Antibody Fv design against an archaeal RNA 2',3'-cyclic phosphodiesterase

The target is RNA 2',3'-cyclic phosphodiesterase from Candidatus Bathyarchaeota archaeon.

Target sequence: MVNKIYGAMENVSFKPFQVEIKGLGAFPNLRFPRVVWAGIRKGAEELRNIFEQLEPQLRKLGFQPDPKGFSPHITIARVKTGRNKAELAKTLKELAEKEFGVMIAKCLRLKKSTLTPRGPIYTTLKEVCR

Starting Fv, numbered sequentially along each chain: VH: QVQLQESGPGLVAPSQSLSITCTVSGFSLTDSDVNWVRQPPGKGLEWLGMINDEGETLYNSALKSRLSISKDNSKSQVFLKMNSLHTDDTARYYCARLQYPGRMYWGQGTTLTVSS VL: DIVLTQSPASLSASVGETVTITCRASGNAYNRLAWYQQKQGKSPQLLVYYADNLADGVPSRFSGSGSGTQYSLKINSLQPEDFGSYYCQHEDVDSWTFGGGTKLEIK

Folding the sequences together gives this model.
């Protein structure tokens, strides 16, 4: 199966592109956040294009579509307690336009996730670079 | 497929109470927030309130004394209740779900008319 | 609560034109500003979130911009399907607030 997934990855057409990471948000909202995330500005359309090429191929291999769809973002933290809600909301407002950096995206990577009591561990199984 | 569908009484007399039900499918209320929004005929959108995955609520401050939002996770239903109805509560009522930033689903809405 | 003032209240334009709709907040909105489209007889649809992020499936001819108290939605090269009403929306800690709307009509 891994080799069939790798073949699907090789079929994705893209060029290296810039990814701009900017701004903090909370999901689902500032009052009851579960996730703090950093936004993707430049590169979001290119990421969606890659997803649209890859998802149909993975579906043909028997993988179900993600019921949450595709939303490019970077999870920074998961909120586990209600402590410091007001201070967190203030910080998120102040960092709403914070620029975190720019990178060049040029590789697709297939990751294996191993869940541990301290969280997931990720291992790269295959890689396709352009 | 994610769907939300509102249902309600259609016509209610002034001073009475309203209950509108949002029935959802394709997702679980145990990991989603639902917002309520209304739109009077020919007018703009007004947020009413929300209920989160754990059942906590927020309300529009101008309507807070008359509103109650609750849910039944096992029935996949969210309930909007409003007391002491006025004719200016006549509107189309929507439920909406933010799945993730950039992805939102709306019901078709249901019309409430408050008239004698 | 922050009050949102949209301008213009209505606007006529031809297919192919570029239009800009503005939303002024009574205080700093911290880029927690979204734009919605509502076509006649339909439910609202999210276009832009956090001031300048396009929602899923929204054509690139739409763009949002702004910060602080001034925000804009720009529509390049209008298409027949773009006519309808547009609303800005602010997410504060305890509430959502909608602007009064802008109706975009065919000239």
């Amino acid at each position: 199966m891994v080799n069939k997934i790798y073949g699907a990855m090789e079929n994705v057409s893209f060029k290296p592109f810039q990814v701009e990471i900017k701004g903090l948000g909370a999901f689902p909202n500032l009052r009851f956040p579960r996730v703090v995330w950093a936004g993707i500005r430049k590169g979001a359309e290119e990421l969606r294009n890659i997803f649209e090429q890859l998802e149909p191929q993975l579906r043909k291999l028997g993988f179900q579509p993600d019921p949450k769809g595709f939303s490019p973002h970077i999870t920074i933290a998961r909120v586990k307690t209600g402590r410091n809600k007001a201070e967190l909301a203030k910080t998120l407002k102040e960092l709403a336009e914070k620029e975190f950096g720019v990178m060049i995206a040029k590789c697709l990577r297939l990751k294996k996730s191993t869940l541990t009591p301290r969280g997931p561990i990720y291992t790269t199984l295959k890689e396709v670079c352009r | 497929q994610v769907q939300l569908q509102e249902s309600g009484p259609g016509l209610v007399a002034p001073s009475q109470s309203l209950s509108i039900t949002c029935t959802v499918s394709g997702f679980s209320l145990t990991d989603s927030d639902v917002n309520w929004v209304r739109q009077p005929p020919g007018k703009g959108l007004e947020w009413l309130g929300m209920i989160n995955d754990e059942g906590e609520t927020l309300y529009n401050s101008a309507l807070k004394s008359r509103l109650s939002i609750s849910k039944d996770n096992s029935k996949s239903q969210v309930f909007l209740k409003m007391n002491s109805l006025h004719t200016d509560d006549t509107a189309r009522y929507y439920c909406a779900r933010l799945q993730y930033p950039g992805r939102m689903y709306w019901g078709q809405g249901t019309t409430l008319t408050v008239s004698s | 609560d922050i009050v949102l003032t949209q301008s213009p209240a209505s606007l006529s334009a031809s297919v192919g034109e570029t239009v800009t709709i503005t939303c002024r907040a009574s205080g700093n909105a911290y880029n927690r500003l979204a734009w919605y489209q509502q076509k006649q007889g339909k439910s609202p649809q999210l276009l832009v979130y956090y001031a300048d992020n396009l929602a899923d499936g929204v054509p690139s001819r739409f763009s949002g911009s702004g910060s602080g108290t001034q925000y804009s939605l720009k529509i390049n090269s209008l298409q027949p399907e773009d006519f309808g009403s547009y609303y800005c929306q602010h997410e504060d800690v305890d509430s959502w607030t909608f602007g009064g709307g802008t109706k975009l009509e065919i000239k």

All structures and binding outcomes here are predictions, with no affinity measurements behind them.

Step 1. Heavy-chain p.Glu56Leu and light-chain p.Glu91Lys together make predicted binding far weaker. In the starting design, Glu56 in CDR-H2 rests against target Phe32, while Glu91 in CDR-L3 contacts target Asn29 and hydrogen-bonds to the Leu30 backbone. The variant cannot be placed reliably, so its contacts are unknown. Added positive charge may sit badly near a target loop bearing Arg31, but either mutation could be responsible. Both are dropped.

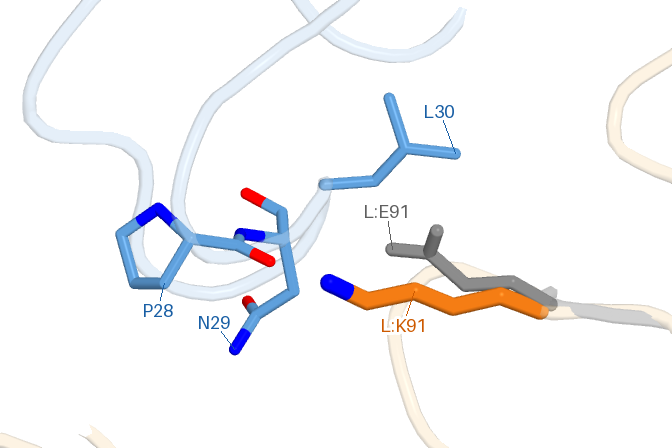
Light-chain p.Glu91Lys laid onto the starting pose near target Pro28, Asn29 and Leu30, with the old side chain gray, the new one orange and target residues blue. The close-ups each come from a single predicted structure, whose polar contacts are dashed; the description keeps to bonds found in a majority of the models.

Step 2. With heavy-chain p.Arg103Lys and light-chain p.Arg32His, the design ranks lower. Neither side chain at position 103 in CDR-H3 keeps a steady hold on the target. In CDR-L1, His32 retains arginine's contact with target Leu30 but not its hydrogen bond to the Leu92 backbone. Light-chain Tyr50 also loses target Gly25 and Ala26, and light-chain Asp56 its salt bridge to target Arg48. The cost cannot be assigned to one mutation, and the starting sequence remains the working design.

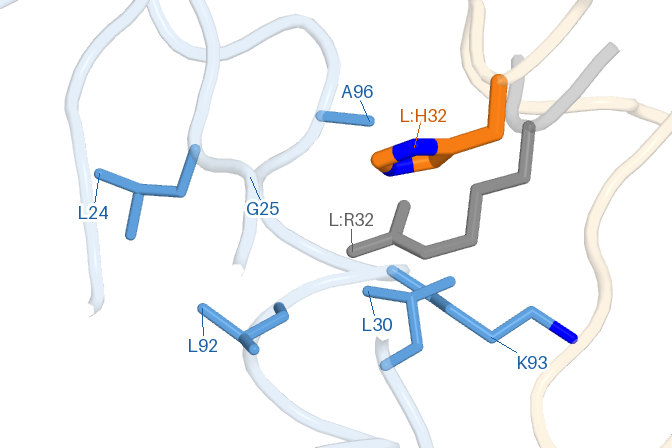
Light-chain p.Arg32His with target Leu30, Leu92 and nearby residues.

Step 3. Heavy-chain p.Pro101Ile strengthens the modelled interaction. Proline at this CDR-H3 position lies against Phe27 and Trp37 on the target's strands; isoleucine keeps both and reaches His73. A larger, branched hydrophobic side chain probably fills this aromatic patch better, and removing proline may let the loop settle differently. Heavy-chain Leu98 gains target Pro28 and heavy-chain Arg103 bonds to the target Pro67 backbone, although heavy-chain Tyr100 leaves target Ser71. Ile101 joins the working design.

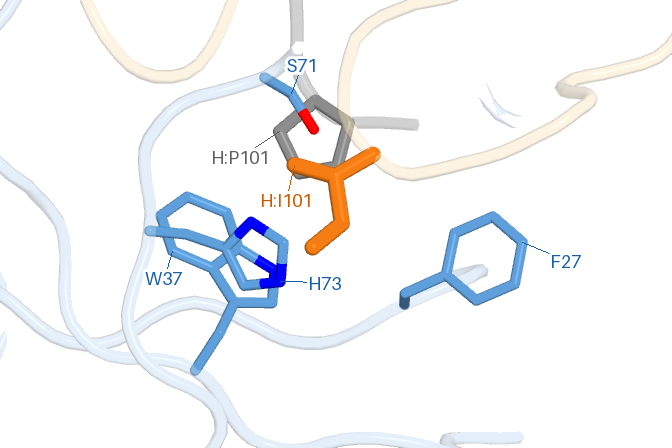
Heavy-chain p.Pro101Ile with target Phe27, Trp37, Ser71 and His73.

Step 4. Predicted binding is improved by heavy-chain p.Asp33Leu. The CDR-H1 aspartate touches target Pro28, hydrogen-bonds to Asn29 and forms a salt bridge with Arg34. Leucine gives up the polar bonds and packs against target Pro28 and Phe32. Meanwhile heavy-chain Glu54 pairs with target Arg34, and the heavy-chain Ile101 backbone bonds to target Ser71. The likely lesson is that a nonpolar side chain suits the spot beside these rings, while another acid can serve the arginine. Leu33 is carried forward.

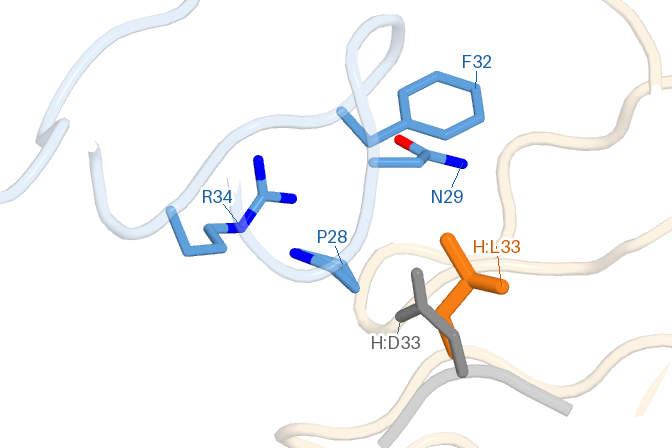
Heavy-chain p.Asp33Leu with target Pro28, Asn29, Phe32 and Arg34.

Step 5. Light-chain p.Asn31Met and p.Asp52Tyr give a variant that is more likely to bind, by the model. Met31 in CDR-L1 keeps asparagine's contact with target Glu97 and adds Ala96. Tyr52 in CDR-L2 still lies against target Arg41, but trades aspartate's salt bridge for a hydrogen bond to the Lys22 backbone. Light-chain Tyr50 leaves target Gly25 and bonds to the Ala96 backbone. The larger side chains may cover more surface, though their contributions cannot be separated. Both enter the working design.

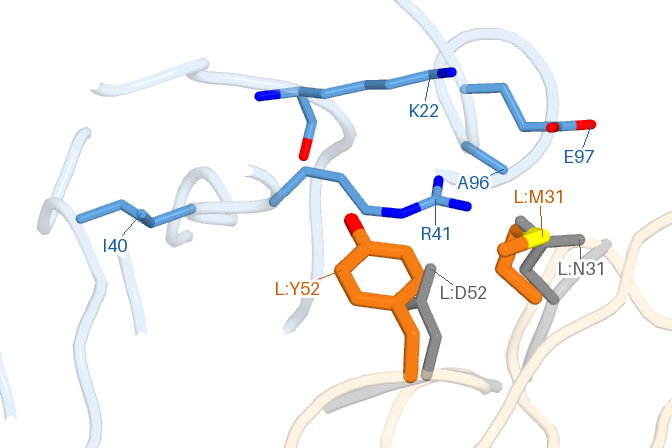
Light-chain p.Asp52Tyr and p.Asn31Met with target Lys22, Ile40, Arg41, Ala96 and Glu97.

Step 6. Light-chain p.Glu91Val leaves predicted binding about the same. Valine cannot make glutamate's hydrogen bond to the target Leu30 backbone and only grazes Asn29, which light-chain Trp96 now contacts. The bond appears dispensable, or the new packing offsets its loss. Glu91 stays.

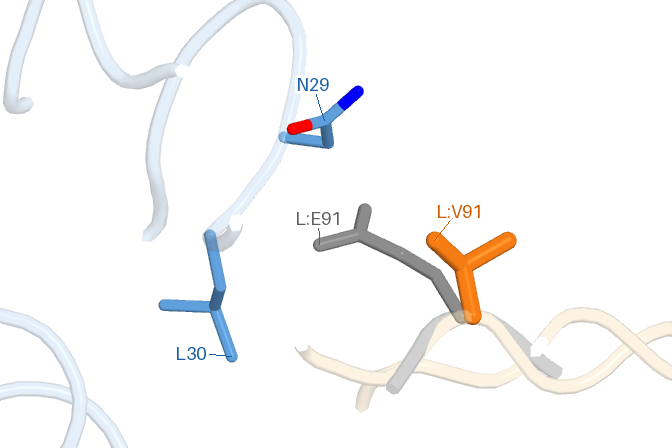
Light-chain p.Glu91Val with target Asn29 and Leu30.

Step 7. After light-chain p.Tyr49Met, the ranking hardly moves. This framework tyrosine lies against target Trp37, whereas methionine finds no stable partner. Light-chain Tyr50 shifts from target Leu24 and Ala96 toward Gly25 and Ala26, and light-chain Tyr52 hydrogen-bonds to target Arg41. These adjustments may compensate for the missing ring. The mutation is not kept.

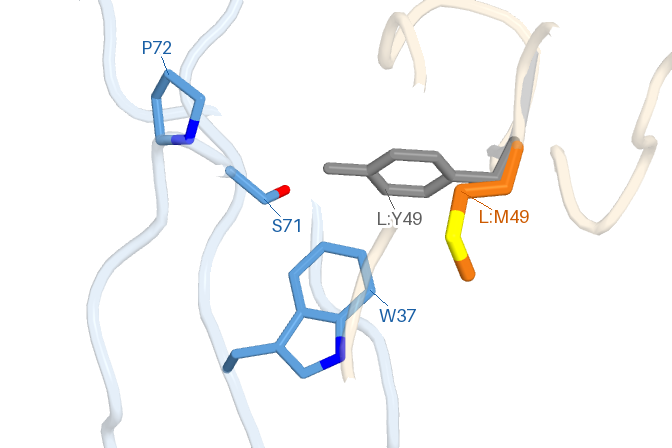
Light-chain p.Tyr49Met with target Trp37, Ser71 and Pro72.

Step 8. Predicted binding is essentially unchanged with light-chain p.Glu91Asn. The shorter, neutral side chain merely brushes target Pro28 and Asn29 and loses the bond to Leu30. Heavy-chain Leu33 also slips off target Phe32 without an evident penalty. As with valine, the result suggests that position 91 needs no negative charge. The working design is unaltered.

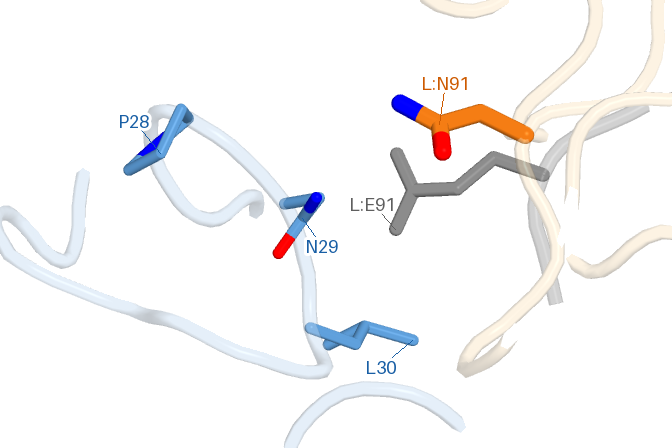
Light-chain p.Glu91Asn with target Pro28, Asn29 and Leu30.

Step 9. Light-chain p.Asp56Val ranks level with the working design. The CDR-L2 aspartate forms a salt bridge with Arg48 on a target helix, touches Gly69 and Phe70, and bonds to the Phe70 backbone. Valine keeps only Gly69. New hydrogen bonds, from light-chain Tyr49 to target Ser71 and from the light-chain Val58 backbone to target Arg48, may make up the difference. Asp56 is retained.

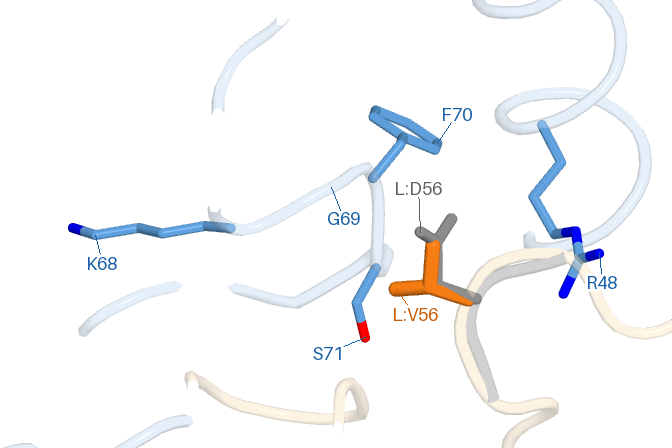
Light-chain p.Asp56Val with target Arg48 and the stretch from Lys68 to Ser71.

Step 10. Heavy-chain p.Tyr105Lys has no clear effect on the modelled interaction. Neither tyrosine nor lysine at this end of CDR-H3 holds a lasting target contact, so the added charge presumably has little to act on. Tyr105 remains.

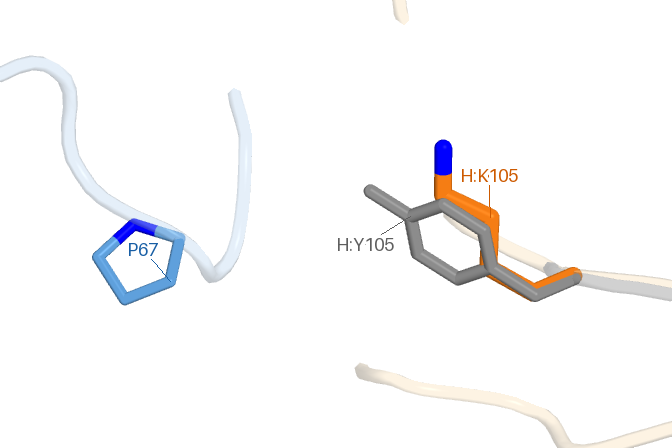
Heavy-chain p.Tyr105Lys with target Pro67.

Step 11. With heavy-chain p.Tyr105Arg, the design is about as likely to bind, by the model. Arginine, like tyrosine, does not engage the target steadily. Elsewhere, heavy-chain Arg103 bonds to the target Asp66 backbone and light-chain Asp56 loses target Arg48, with no net effect. The mutation is set aside.

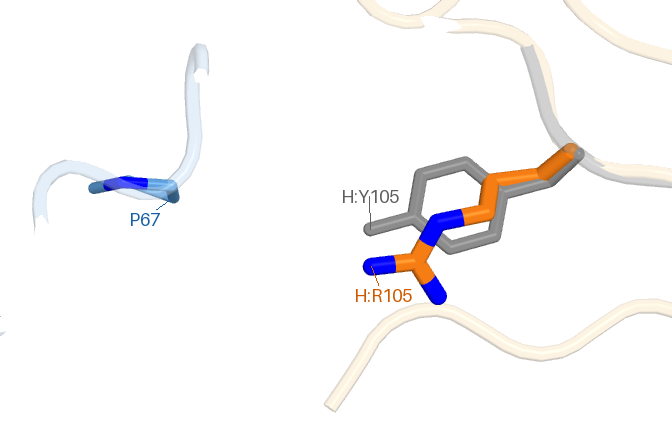
Heavy-chain p.Tyr105Arg with target Pro67.

Step 12. Light-chain p.Arg32Asp leaves predicted binding much as it was. In the working design, arginine bonds to the backbones of target Leu24 and Leu92 and packs against Leu30 and Leu92; aspartate does none of this. Light-chain Ser60 gains target Glu45, and light-chain Glu91 moves its bond from target Leu30 to Asn29. The contacts do not readily explain such tolerance, which cautions against blaming step 2 on the loss of this arginine alone. Arg32 stays.

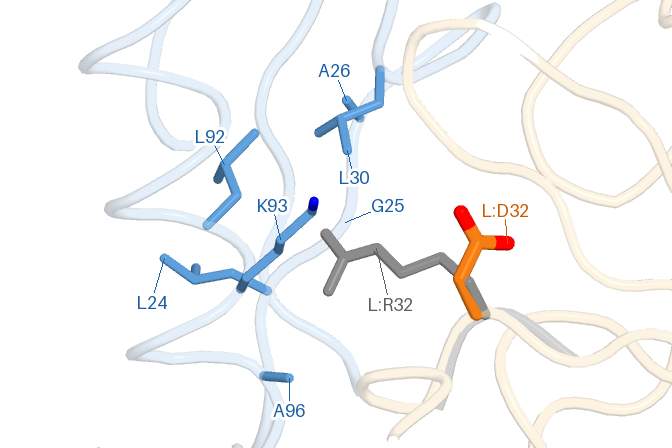
Light-chain p.Arg32Asp with target Leu24, Leu30, Leu92 and their neighbours.

Step 13. Light-chain p.Tyr52Gln and p.Val93Tyr together rank about the same as the working design. Gln52 still lies against target Arg41 and hydrogen-bonds to it instead of the Lys22 backbone. Tyr93 in CDR-L3 keeps valine's contacts with target Leu30 and Arg31 and extends to the helix at Ala86 and Ala89. The extra coverage brings no net gain, although opposing effects could be cancelling. Neither mutation is adopted.

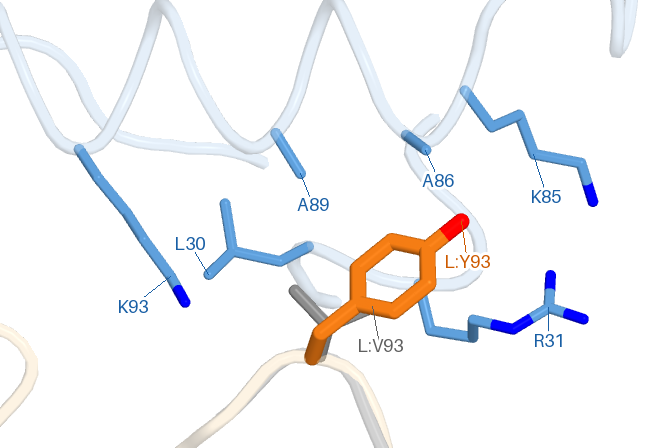
Light-chain p.Val93Tyr with target Leu30, Arg31, Ala86, Ala89 and nearby residues.

Step 14. The modelled interaction holds steady with heavy-chain p.Tyr105Ser and light-chain p.Asp92Gly. Position 105 again has no consistent target contact. Glycine removes the CDR-L3 salt bridge to target Lys93, while heavy-chain Glu56 forms one with target Lys85. One surface charge pair may be standing in for another. The working design keeps its residues.

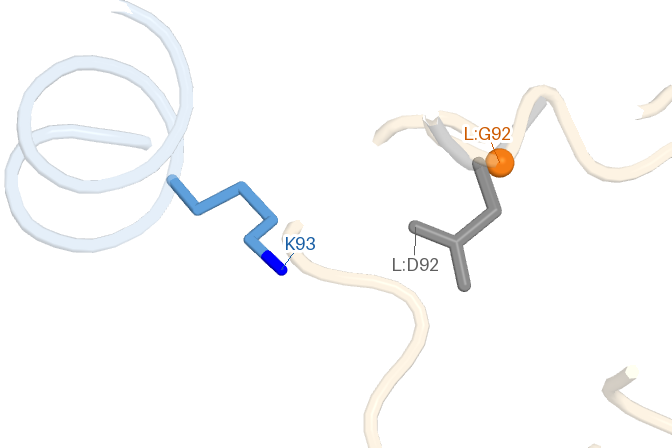
Light-chain p.Asp92Gly with target Lys93.

Step 15. Light-chain p.Tyr50Phe and p.Glu91Asp produce no appreciable change in predicted binding. Lacking the hydroxyl, Phe50 in CDR-L2 loses tyrosine's bonds to the target Leu24 and Ala96 backbones, but it keeps packing against Leu24 and Trp37 and spreads over Gly23, Gly25 and Ala96. Asp91 makes only glancing contact with target Asn29 and Leu30, and light-chain Arg32 loses its backbone bonds to the target. Ring packing may offset the lost polar contacts. Neither mutation is carried forward.

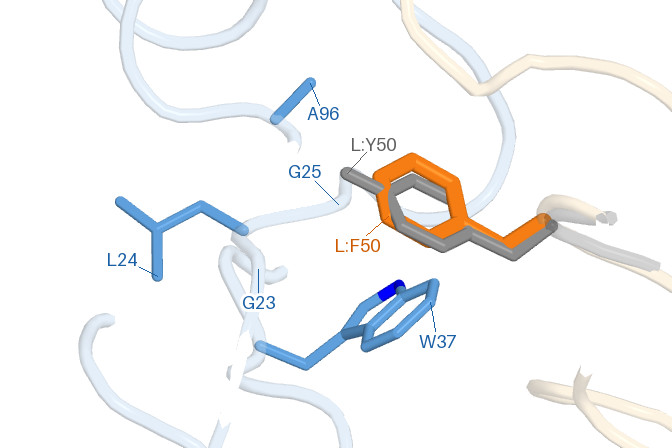
Light-chain p.Tyr50Phe with target Gly23, Leu24, Gly25, Trp37 and Ala96.

The best design overall is the one from step 5, carrying heavy-chain p.Asp33Leu and p.Pro101Ile with light-chain p.Asn31Met and p.Asp52Tyr. Its predicted binding is far stronger than that of the starting Fv, and its interface is modelled with confidence.

Final sequence: VH: QVQLQESGPGLVAPSQSLSITCTVSGFSLTDSLVNWVRQPPGKGLEWLGMINDEGETLYNSALKSRLSISKDNSKSQVFLKMNSLHTDDTARYYCARLQYIGRMYWGQGTTLTVSS VL: DIVLTQSPASLSASVGETVTITCRASGNAYMRLAWYQQKQGKSPQLLVYYAYNLADGVPSRFSGSGSGTQYSLKINSLQPEDFGSYYCQHEDVDSWTFGGGTKLEIK

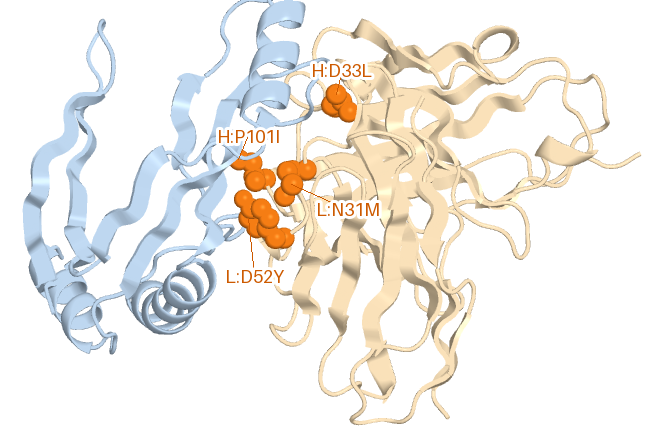
The whole final complex, with the target pale blue, the binder pale orange and side chains that differ from the start as orange spheres.

Against this target, the predictions favor hydrophobic packing on its aromatic patches. The clearest evidence comes from the heavy chain: isoleucine at 101 against target Phe27, Trp37 and His73, and leucine at 33 against target Pro28 and Phe32. On the light chain, they favor Met31 near target Ala96 and Glu97 combined with Tyr52 near target Lys22 and Arg41. An aromatic ring at light-chain 50 covers target Leu24 and Trp37, apparently with or without a hydroxyl.

Acidic residues complement the target's basic surface in the model: heavy-chain Asp53 and Glu54 meet target Arg34, while light-chain Asp56, Asp92 and Asp94 meet target Arg48, Lys93 and Arg31, respectively. Individual salt bridges often seem replaceable, however, and should not be protected at the expense of better packing. Light-chain positions 32, 49, 56 and 91 each tolerate a substitution without predicted gain, and heavy-chain 105 offers little. The combinations to avoid are heavy-chain Leu56 with light-chain Lys91, which is heavily disfavored, and heavy-chain Lys103 with light-chain His32, although no single mutation in either pair can be assigned the blame.